# Editing a nanobody against a MarR family regulator

The target was a MarR family transcriptional regulator from Actinomycetes: MGIVTALVRSTFLVNAVYSESAREHGITMPQGQLLCVLMGRPYGMTELGAVLRLAKSSLTGLVDRTERNGLVRREPDPRDTRAVLVALTPEGKRLAGEFYAETCRRIEQLPAGLDAADRDRLADLLGRVVTDNEVPPVFLDR

The starting nanobody, numbered sequentially along its chain, was: QVQLQESGGGLVQAGGSLRLSCAASGSLSSNNLVGWYRQAPGKQREFVAISIRDSIIYAGSVKGRFTISRDNAKNTVYLQMNSLEPEDTAVYYCNVLKDDVDYWGQGTQVTVSA

Modelled complex:
């Protein structure tokens, strides 16, 4: 199998795990991504759109739906009176933690057929590809 | 109500180690999310480590160097910090989520000199 097919099929593999985990936690995959980013800290809408690679209208809709579910809230930025931050609610934080932990557990099982050396080498090589292509921190660096 | 008190911060040279402790006034169970956050000067408070049930999550910048643990019999949460770097300089805050209420400590200063 060549590198192109390996990368493309790997995205299917990882996305399937991510989507299934999100569904089992009662959220959509975009909501799961939003919650995981916010686990790190609150974000302004512009920065959040850049990290999630979402257009402003799509991000606004996502945040609105997630806020209606009680998982995030908008709050004023104390450093800029015209700006708002998006932050996890206590329930959002609990759900984000459970979703992230379970998703990580499932993803860690995917290379179970590789020995420790090959697993470490794979992570190093993929990490270099991700860094060289400036992928935003959409999943907490683990 | 849960009150949290951090201790163990201080000044350390790069490459050194510190162990932070967080004493909780109420009982903790494995179902309570516990965590450590930090805030460097001029920056927002950010995630360091979280523990919930059998799962532990670390920020990538500290993975392999920091270890969160808890002793539920003593209602205490720990952060073992090894191979400290100047970029780890921050106020470190203990966090407990219990009964859907988010509790925070007052913070303990960690300063890592070059």
């Amino acid at each position: 199998m060549g590198i192109v097919t390996a990368l493309v099929r790997s995205t299917f593999l990882v996305n399937a795990v991510y989507s299934e985990s999100a569904r089992e936690h009662g959220i959509t995959m975009p909501q799961g991504q939003l919650l995981c980013v916010l686990m790190g800290r609150p974000y302004g809408m512009t920065e959040l759109g850049a990290v999630l690679r979402l257009a402003k209208s799509s991000l606004t809709g996502l945040v609105d739906r997630t806020e209606r579910n009680g998982l995030v809230r908008r709050e004023p930025d104390p450093r800029d009176t015209r700006a708002v931050l998006v932050a996890l609610t206590p329930e959002g934080k609990r759900l984000a933690g459970e979703f992230y932990a379970e998703t990580c557990r499932r993803i860690e099982q995917l290379p179970a057929g590789l020995d420790a050396a090959d697993r470490d080498r794979l992570a190093d090589l993929l990490g270099r590809v991700v860094t060289d292509n400036e992928v935003p921190p959409v999943f907490l660096d683990r | 109500q849960v009150q949290l008190q951090e201790s163990g911060g201080g000044l350390v040279q790069a490459g050194g180690s510190l162990r932070l402790s967080c004493a909780a006034s109420g009982s903790l169970s494995s179902n309570n999310l516990v965590g450590w956050y930090r805030q460097a000067p001029g920056k927002q408070r950010e995630f360091v480590a979280i523990s919930i049930r059998d799962s532990i999550i670390y920020a990538g910048s500290v993975k392999g160097r920091f270890t969160i643990s808890r002793d539920n019999a003593k209602n205490t949460v720990y952060l073992q910090m090894n191979s400290l770097e100047p970029e780890d300089t921050a106020v470190y805050y203990c966090n407990v989520l219990k009964d859907d209420v988010d509790y925070w400590g007052q913070g303990t200063q960690v300063t890592v000199s070059a």

Every structure described here, and every gain, loss or lack of change, is a computational estimate rather than a measurement.

1. V34A+R53N+S55N+D100P was computed to be strongly unfavorable. In the parent's CDR2, Arg53 had formed a salt bridge with target Glu98 and Ser55 had rested on target Ala101. Val34 in CDR1 had no steady contact, and Asp100 in CDR3 lay near the like charge of target Glu91. The variant could not be placed reliably, and no single edit could be blamed.

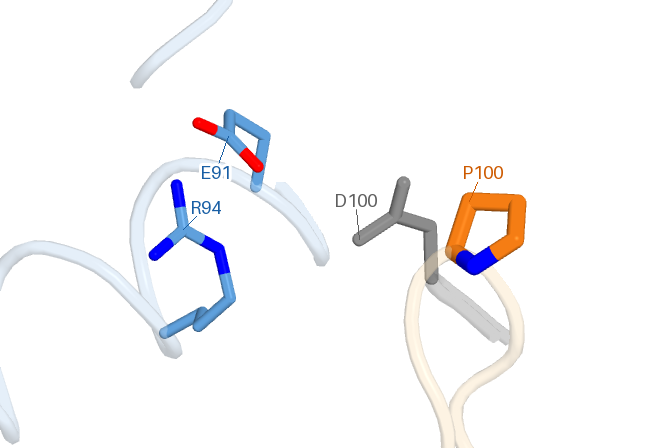
D100P near target Glu91 and Arg94, with the old side chain in gray, the new one in orange and target residues in blue. These views use one predicted model apiece and draw its polar contacts as dashes; some don't hold up in repeat predictions, and the text doesn't count them.

2. The parent was predicted to bind more weakly with A59P+N95T+L97T+D100S. In CDR3, Thr95 lost the hydrogen bond from Asn95 to target Lys93, and Thr97 kept Leu97's contact with target Pro90 but not Arg94. Framework Tyr37 also let go of Lys93. Position 59 in CDR2 remained peripheral. Ser100 removed a possible repulsion, but the thinner contact around Lys93 probably mattered more.

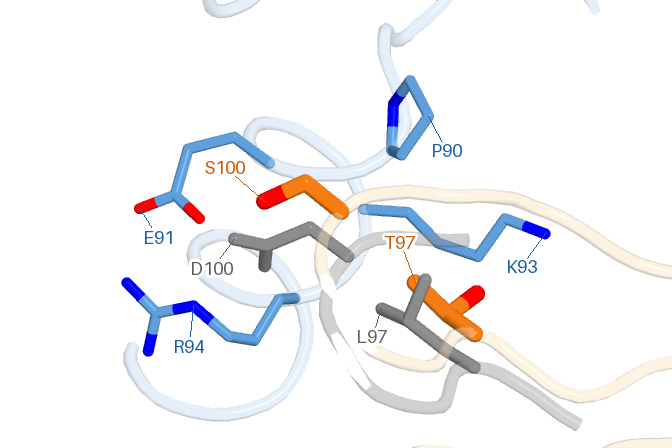
L97T and D100S beside target Pro90, Glu91, Lys93 and Arg94.

3. L97F alone was computed to be unfavorable. The ring lay against target Pro90 and Arg94, as the leucine had. Elsewhere, binder Ile52 reached target Gly97, but Tyr37 lost target Lys93 and Arg53 lost its salt bridge. The bulkier side chain may have shifted the nanobody on the target.

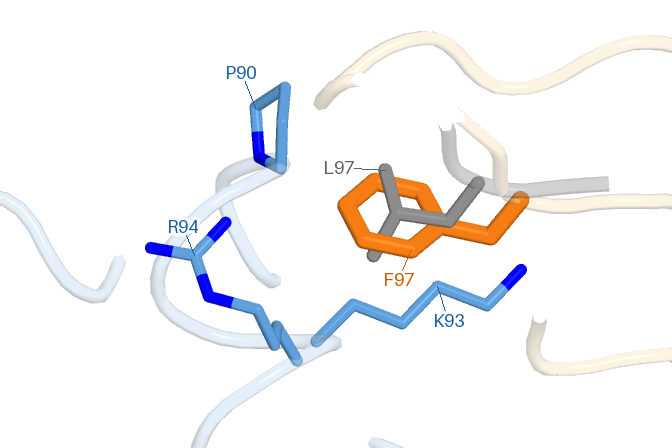
L97F against target Pro90, Lys93 and Arg94.

4. R53Y+A59K+N95K+D102Q was predicted to bind far more weakly. In the parent, CDR3 had held target Lys93 through Asn95's hydrogen bond and Asp102's salt bridge. These edits neutralized the acid and put a positive charge beside that lysine, while also removing Arg53's pairing with target Glu98. Repulsion was a plausible cause, though there was no dependable pose to inspect.

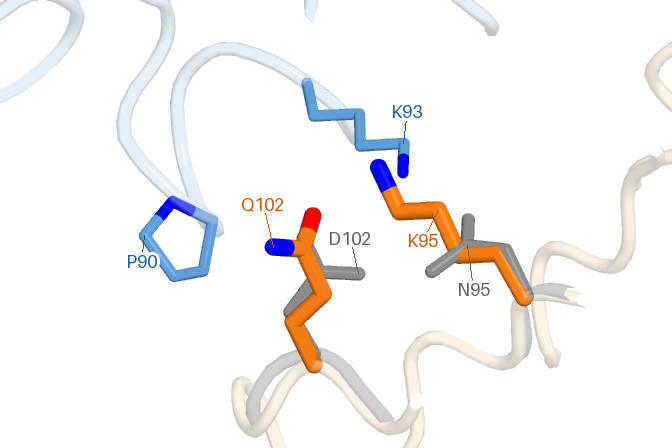
D102Q and N95K laid onto the parent's pose, with target Pro90 and Lys93.

5. For Y58F+A59R+L97R+D100I, the computed effect was very unfavorable. Binder Tyr58 and Ala59 had only grazed the target's tail around Asp141, whereas Leu97 had packed against target Pro90 and Arg94. An arginine there would face an already basic patch, which may have contributed, but the variant's placement was too uncertain to tell.

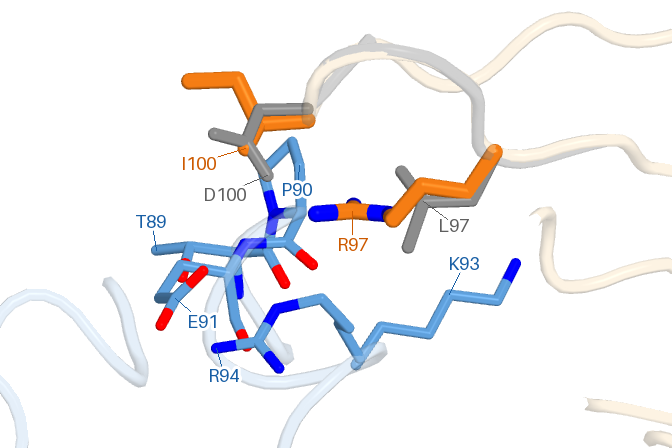
L97R and D100I superposed on the parent's pose, near target Pro90, Glu91, Lys93 and Arg94.

6. With L33A, the nanobody was predicted to bind much more weakly. Leu33 in CDR1 had leaned on target Lys93, whose long aliphatic stem offers a surface for hydrophobic packing. Trimming it to a methyl group was enough to leave no credible pose, suggesting that this position needed bulk.

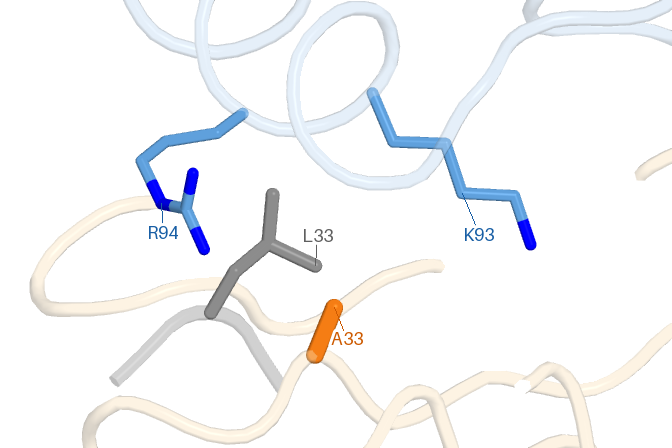
L33A next to target Lys93 and Arg94.

7. R53T+I57V+Y58K+L97S was also computed to be highly unfavorable. It shortened binder side chains that had touched the target: Arg53 at Glu98, Ile57 at Tyr100, and Leu97 at Pro90 and Arg94. Lys58 replaced a tyrosine at the rim. Lost packing was a reasonable suspect, but the complex was too poorly defined to confirm it.

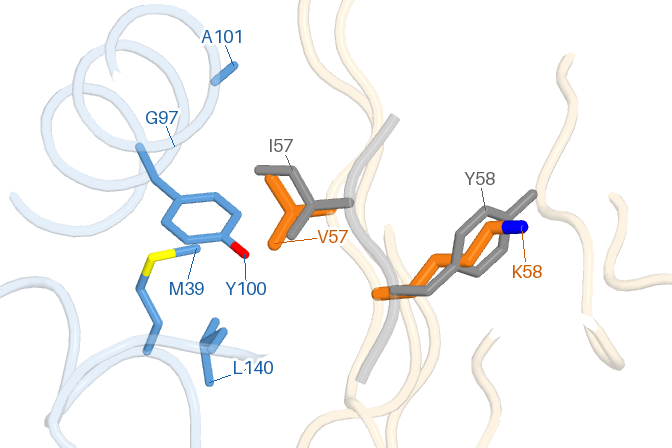
I57V and Y58K with target Met39, Gly97, Tyr100, Ala101 and Leu140.

8. Weaker binding was predicted for R53P+Y58M. Binder Pro53 gave up the arginine's packing and salt bridge with target Glu98 and found no steady partner, while Met58 only brushed target Asp141. Binder Ile52 picked up target Gly97 and Ala101, apparently too little to compensate.

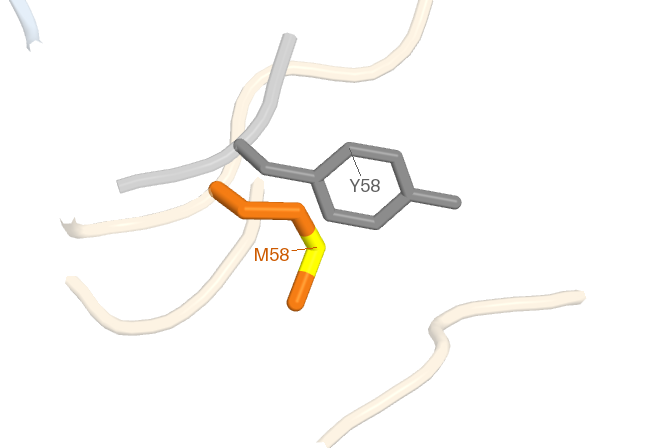
Y58M, with no target residue close enough to be drawn.

9. R53N+D102T proved strongly unfavorable in the calculation. The pair removed the binder's salt bridges to target Glu98 and Lys93, substituting short, neutral side chains. No trustworthy pose remained, and the cost of each edit could not be separated.

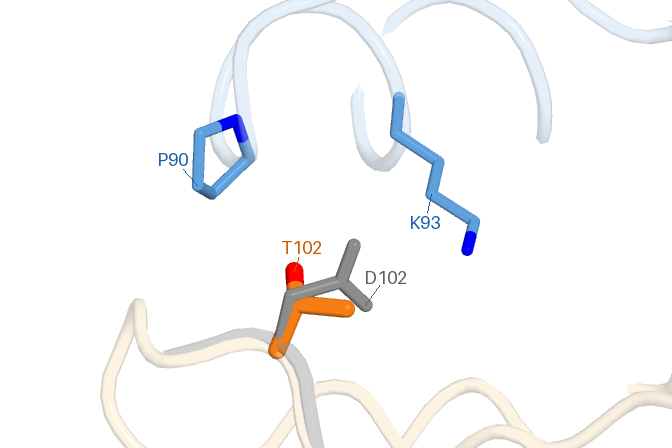
D102T placed on the parent's pose, beside target Pro90 and Lys93.

10. I50S+D102Q was predicted to bind far more weakly. Ile50 in CDR2 had made only a glancing contact with target Met39, and binder Gln102 could not reproduce the aspartate's charge pairing with target Lys93. The pose was again unresolved. As in rounds 4 and 9, losing Asp102 accompanied a large drop, though always alongside other edits.

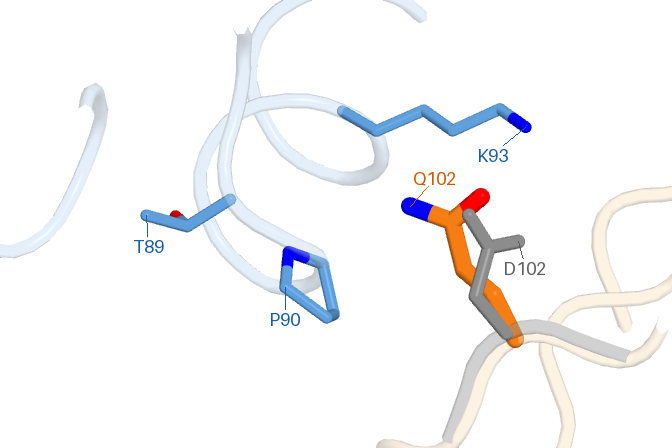
D102Q overlaid on the parent's pose, near target Thr89, Pro90 and Lys93.

11. L33Y+R53I was computed to be favorable and became the parent. Binder Tyr33 kept the packing on target Lys93, and Ile53 lay against target Glu98 without a salt bridge. CDR2 made new contacts, Ile52 with target Gly97, Ser55 with Tyr100 and Ile57 with Leu140, although binder Tyr37 lost Lys93. Arg53's salt bridge was therefore dispensable in this setting, with broader packing probably making up for it.

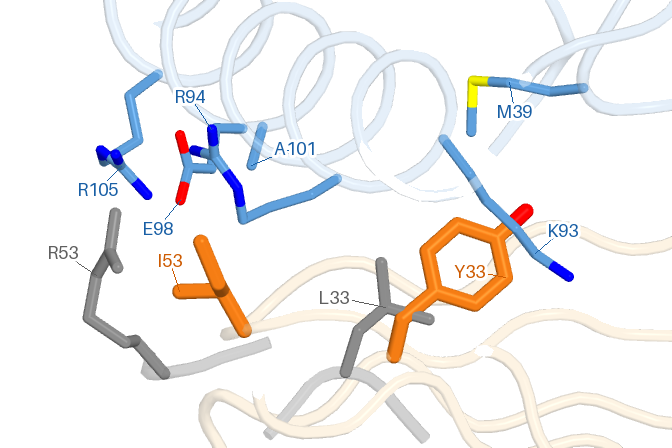
R53I and L33Y among target Met39, Lys93, Arg94, Glu98, Ala101 and Arg105.

12. Y33W was predicted to bind more tightly still and was carried forward. Where the tyrosine had packed only on target Lys93, the indole also reached Met39 and Gly97. A glycine leaves room on a helix face, which a broad ring could plausibly fill. Binder Tyr37 gained a hydrogen bond to the backbone of target Met39, and Asp102 added packing on Lys93.

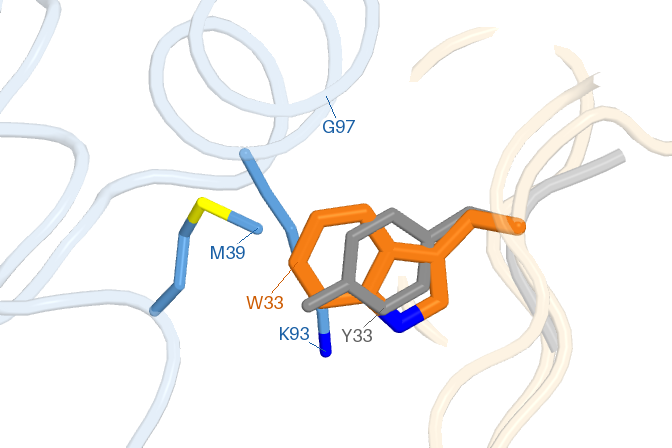
Y33W against target Met39, Lys93 and Gly97.

13. N31D+W33L+I53R+S55D was computed to be unfavorable. It brought new polar contacts: a backbone hydrogen bond from Asp31 in CDR1 to target Arg94, and salt bridges from binder Arg53 to target Glu98 and from Asp55 to target Arg105. However, Arg53 also sat near the like charge of Arg94, Leu33 no longer reached target Met39 or Gly97, and binder Tyr37 lost its hydrogen bond. The added charge pairs seemed a poor exchange for the tryptophan's packing.

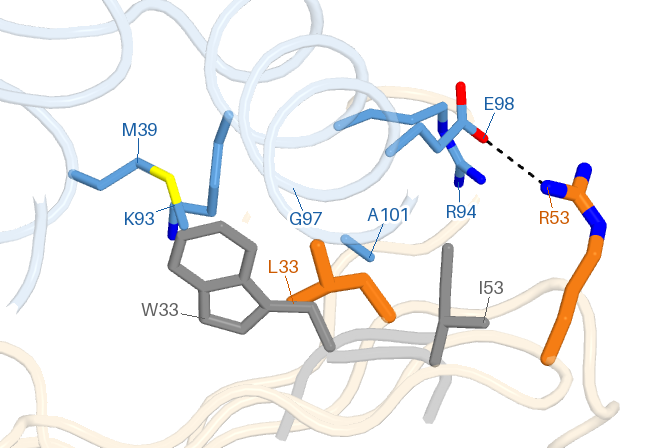
W33L and I53R with target Met39, Lys93, Arg94, Gly97, Glu98 and Ala101.

14. With D54I+S55F in CDR2, binding was predicted to be weaker. Asp54 had skimmed target Ala101, and Ile54 had no lasting contact. Phe55 traded the serine's contact with target Tyr100 for Ala101, Cys104, Arg105 and Arg142. The contacts did not readily explain the loss, which could have come from either edit.

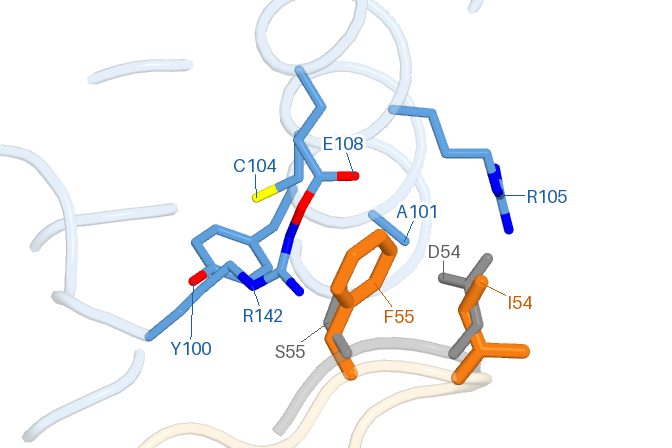
S55F and D54I near target Tyr100, Ala101, Cys104, Arg105 and Arg142.

15. The computed result for I50T+N95R+L97I+V101L was sharply unfavorable. Binder Ile50 and Val101 had been marginal, but Asn95 had hydrogen-bonded to target Lys93 and Leu97 had packed on target Pro90, Lys93 and Arg94. No convincing pose emerged. As with Lys95 in round 4, a long basic residue may have crowded and repelled the target lysine.

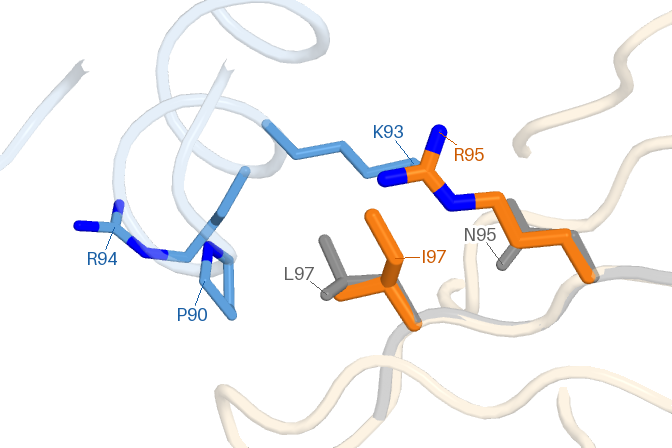
L97I and N95R laid onto the parent's pose, by target Pro90, Lys93 and Arg94.

16. W33L+D100R was predicted to bind much more weakly. Binder Leu33 again kept only target Lys93, and Tyr37 lost its bond to target Met39. In this parent, Asp100 had formed a salt bridge with target Arg94, whereas Arg100 merely brushed target Pro90. The residue that had looked like a liability near target Glu91 was by now probably useful.

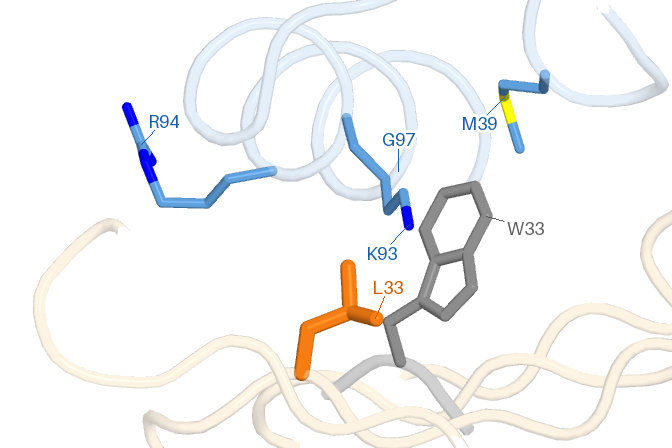
W33L beside target Met39, Lys93, Arg94 and Gly97.

17. I52R, on its own, was computed to be severely unfavorable. Ile52 in CDR2 had packed against the target helix at Gly97. The arginine variant had no well-defined pose, despite the nearby acid of target Glu98. A snug, largely nonpolar spot would be expected to tolerate a long charged side chain poorly.

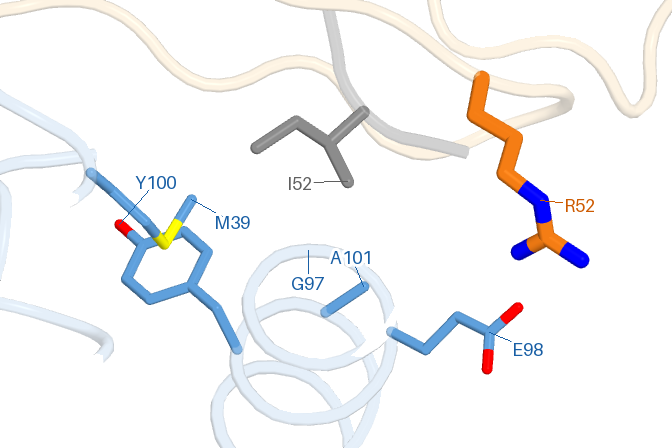
I52R amid target Met39, Gly97, Glu98, Tyr100 and Ala101.

18. N31T+S55L+I56T+I57P was predicted to bind more tightly and was kept. Binder Leu55 retained target Tyr100, which Phe55 had lost, and added Ala101, Cys104 and Arg142. Pro57 preserved the isoleucine's contacts with target Tyr100 and Leu140, while Thr31 and Thr56 had no steady partners. Binder Ile52 also reached Tyr100, and Tyr58 made a backbone-to-backbone hydrogen bond with target Asp141. Leucine's fit and a stiffer CDR2 were both plausible contributors, but neither was isolated.

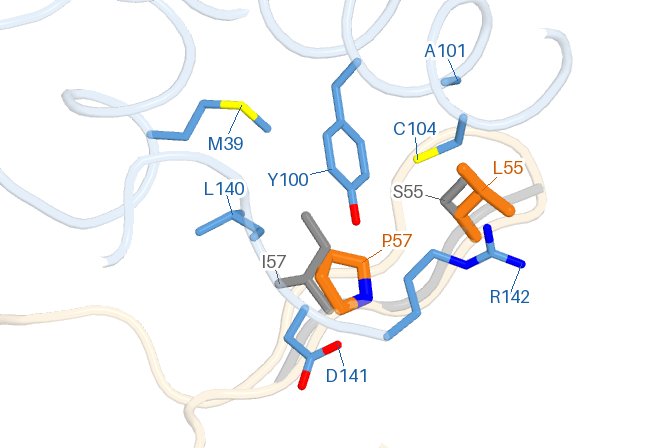
S55L and I57P with target Tyr100, Ala101, Cys104, Leu140, Asp141 and Arg142.

The design from round 18 was the best overall. It carried N31T+L33W+R53I+S55L+I56T+I57P and was predicted to bind far more tightly than the start, with a confidently modelled interface: QVQLQESGGGLVQAGGSLRLSCAASGSLSSTNWVGWYRQAPGKQREFVAISIIDLTPYAGSVKGRFTISRDNAKNTVYLQMNSLEPEDTAVYYCNVLKDDVDYWGQGTQVTVSA

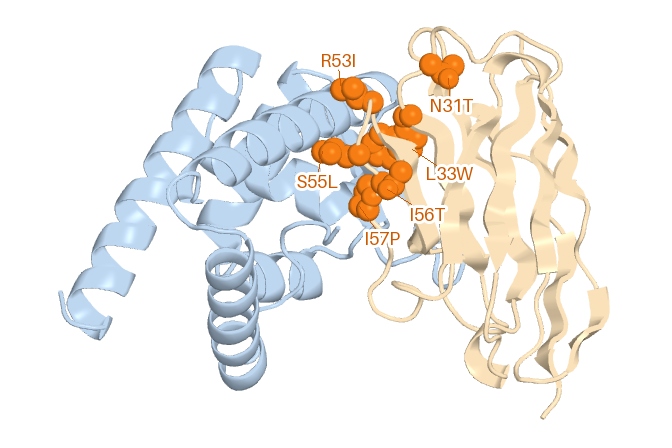
The final complex, with the target in pale blue, the binder in pale orange and side chains that differ from the start as orange spheres.

The predictions favored, most clearly, a large aromatic residue at binder position 33, with tryptophan spanning target Met39, Lys93 and Gly97. In CDR2 they favored nonpolar side chains of moderate size along the target helix from Gly97 to Cys104, extending to Leu140: Ile52, Ile53, Leu55 and Pro57, the last three introduced only in combinations.

Around target Pro90, Lys93 and Arg94, the preferred CDR3 was the original one, with Asn95 for hydrogen bonding, Leu97 for packing, and Asp100 and Asp102 for salt bridges. The unedited framework held the target's loops, with Tyr37, Gln44, Glu46 and Phe47 along target residues 39 to 42, and Lys63 at target Asp141 and Arg142.

The calculations argued against a small residue at binder position 33, arginine at 52 and phenylalanine at 97. On the weaker evidence of combined edits, they also disfavored removing the CDR3 aspartates, placing positive charges opposite target Lys93 and Arg94, and giving up close packing for extra salt bridges.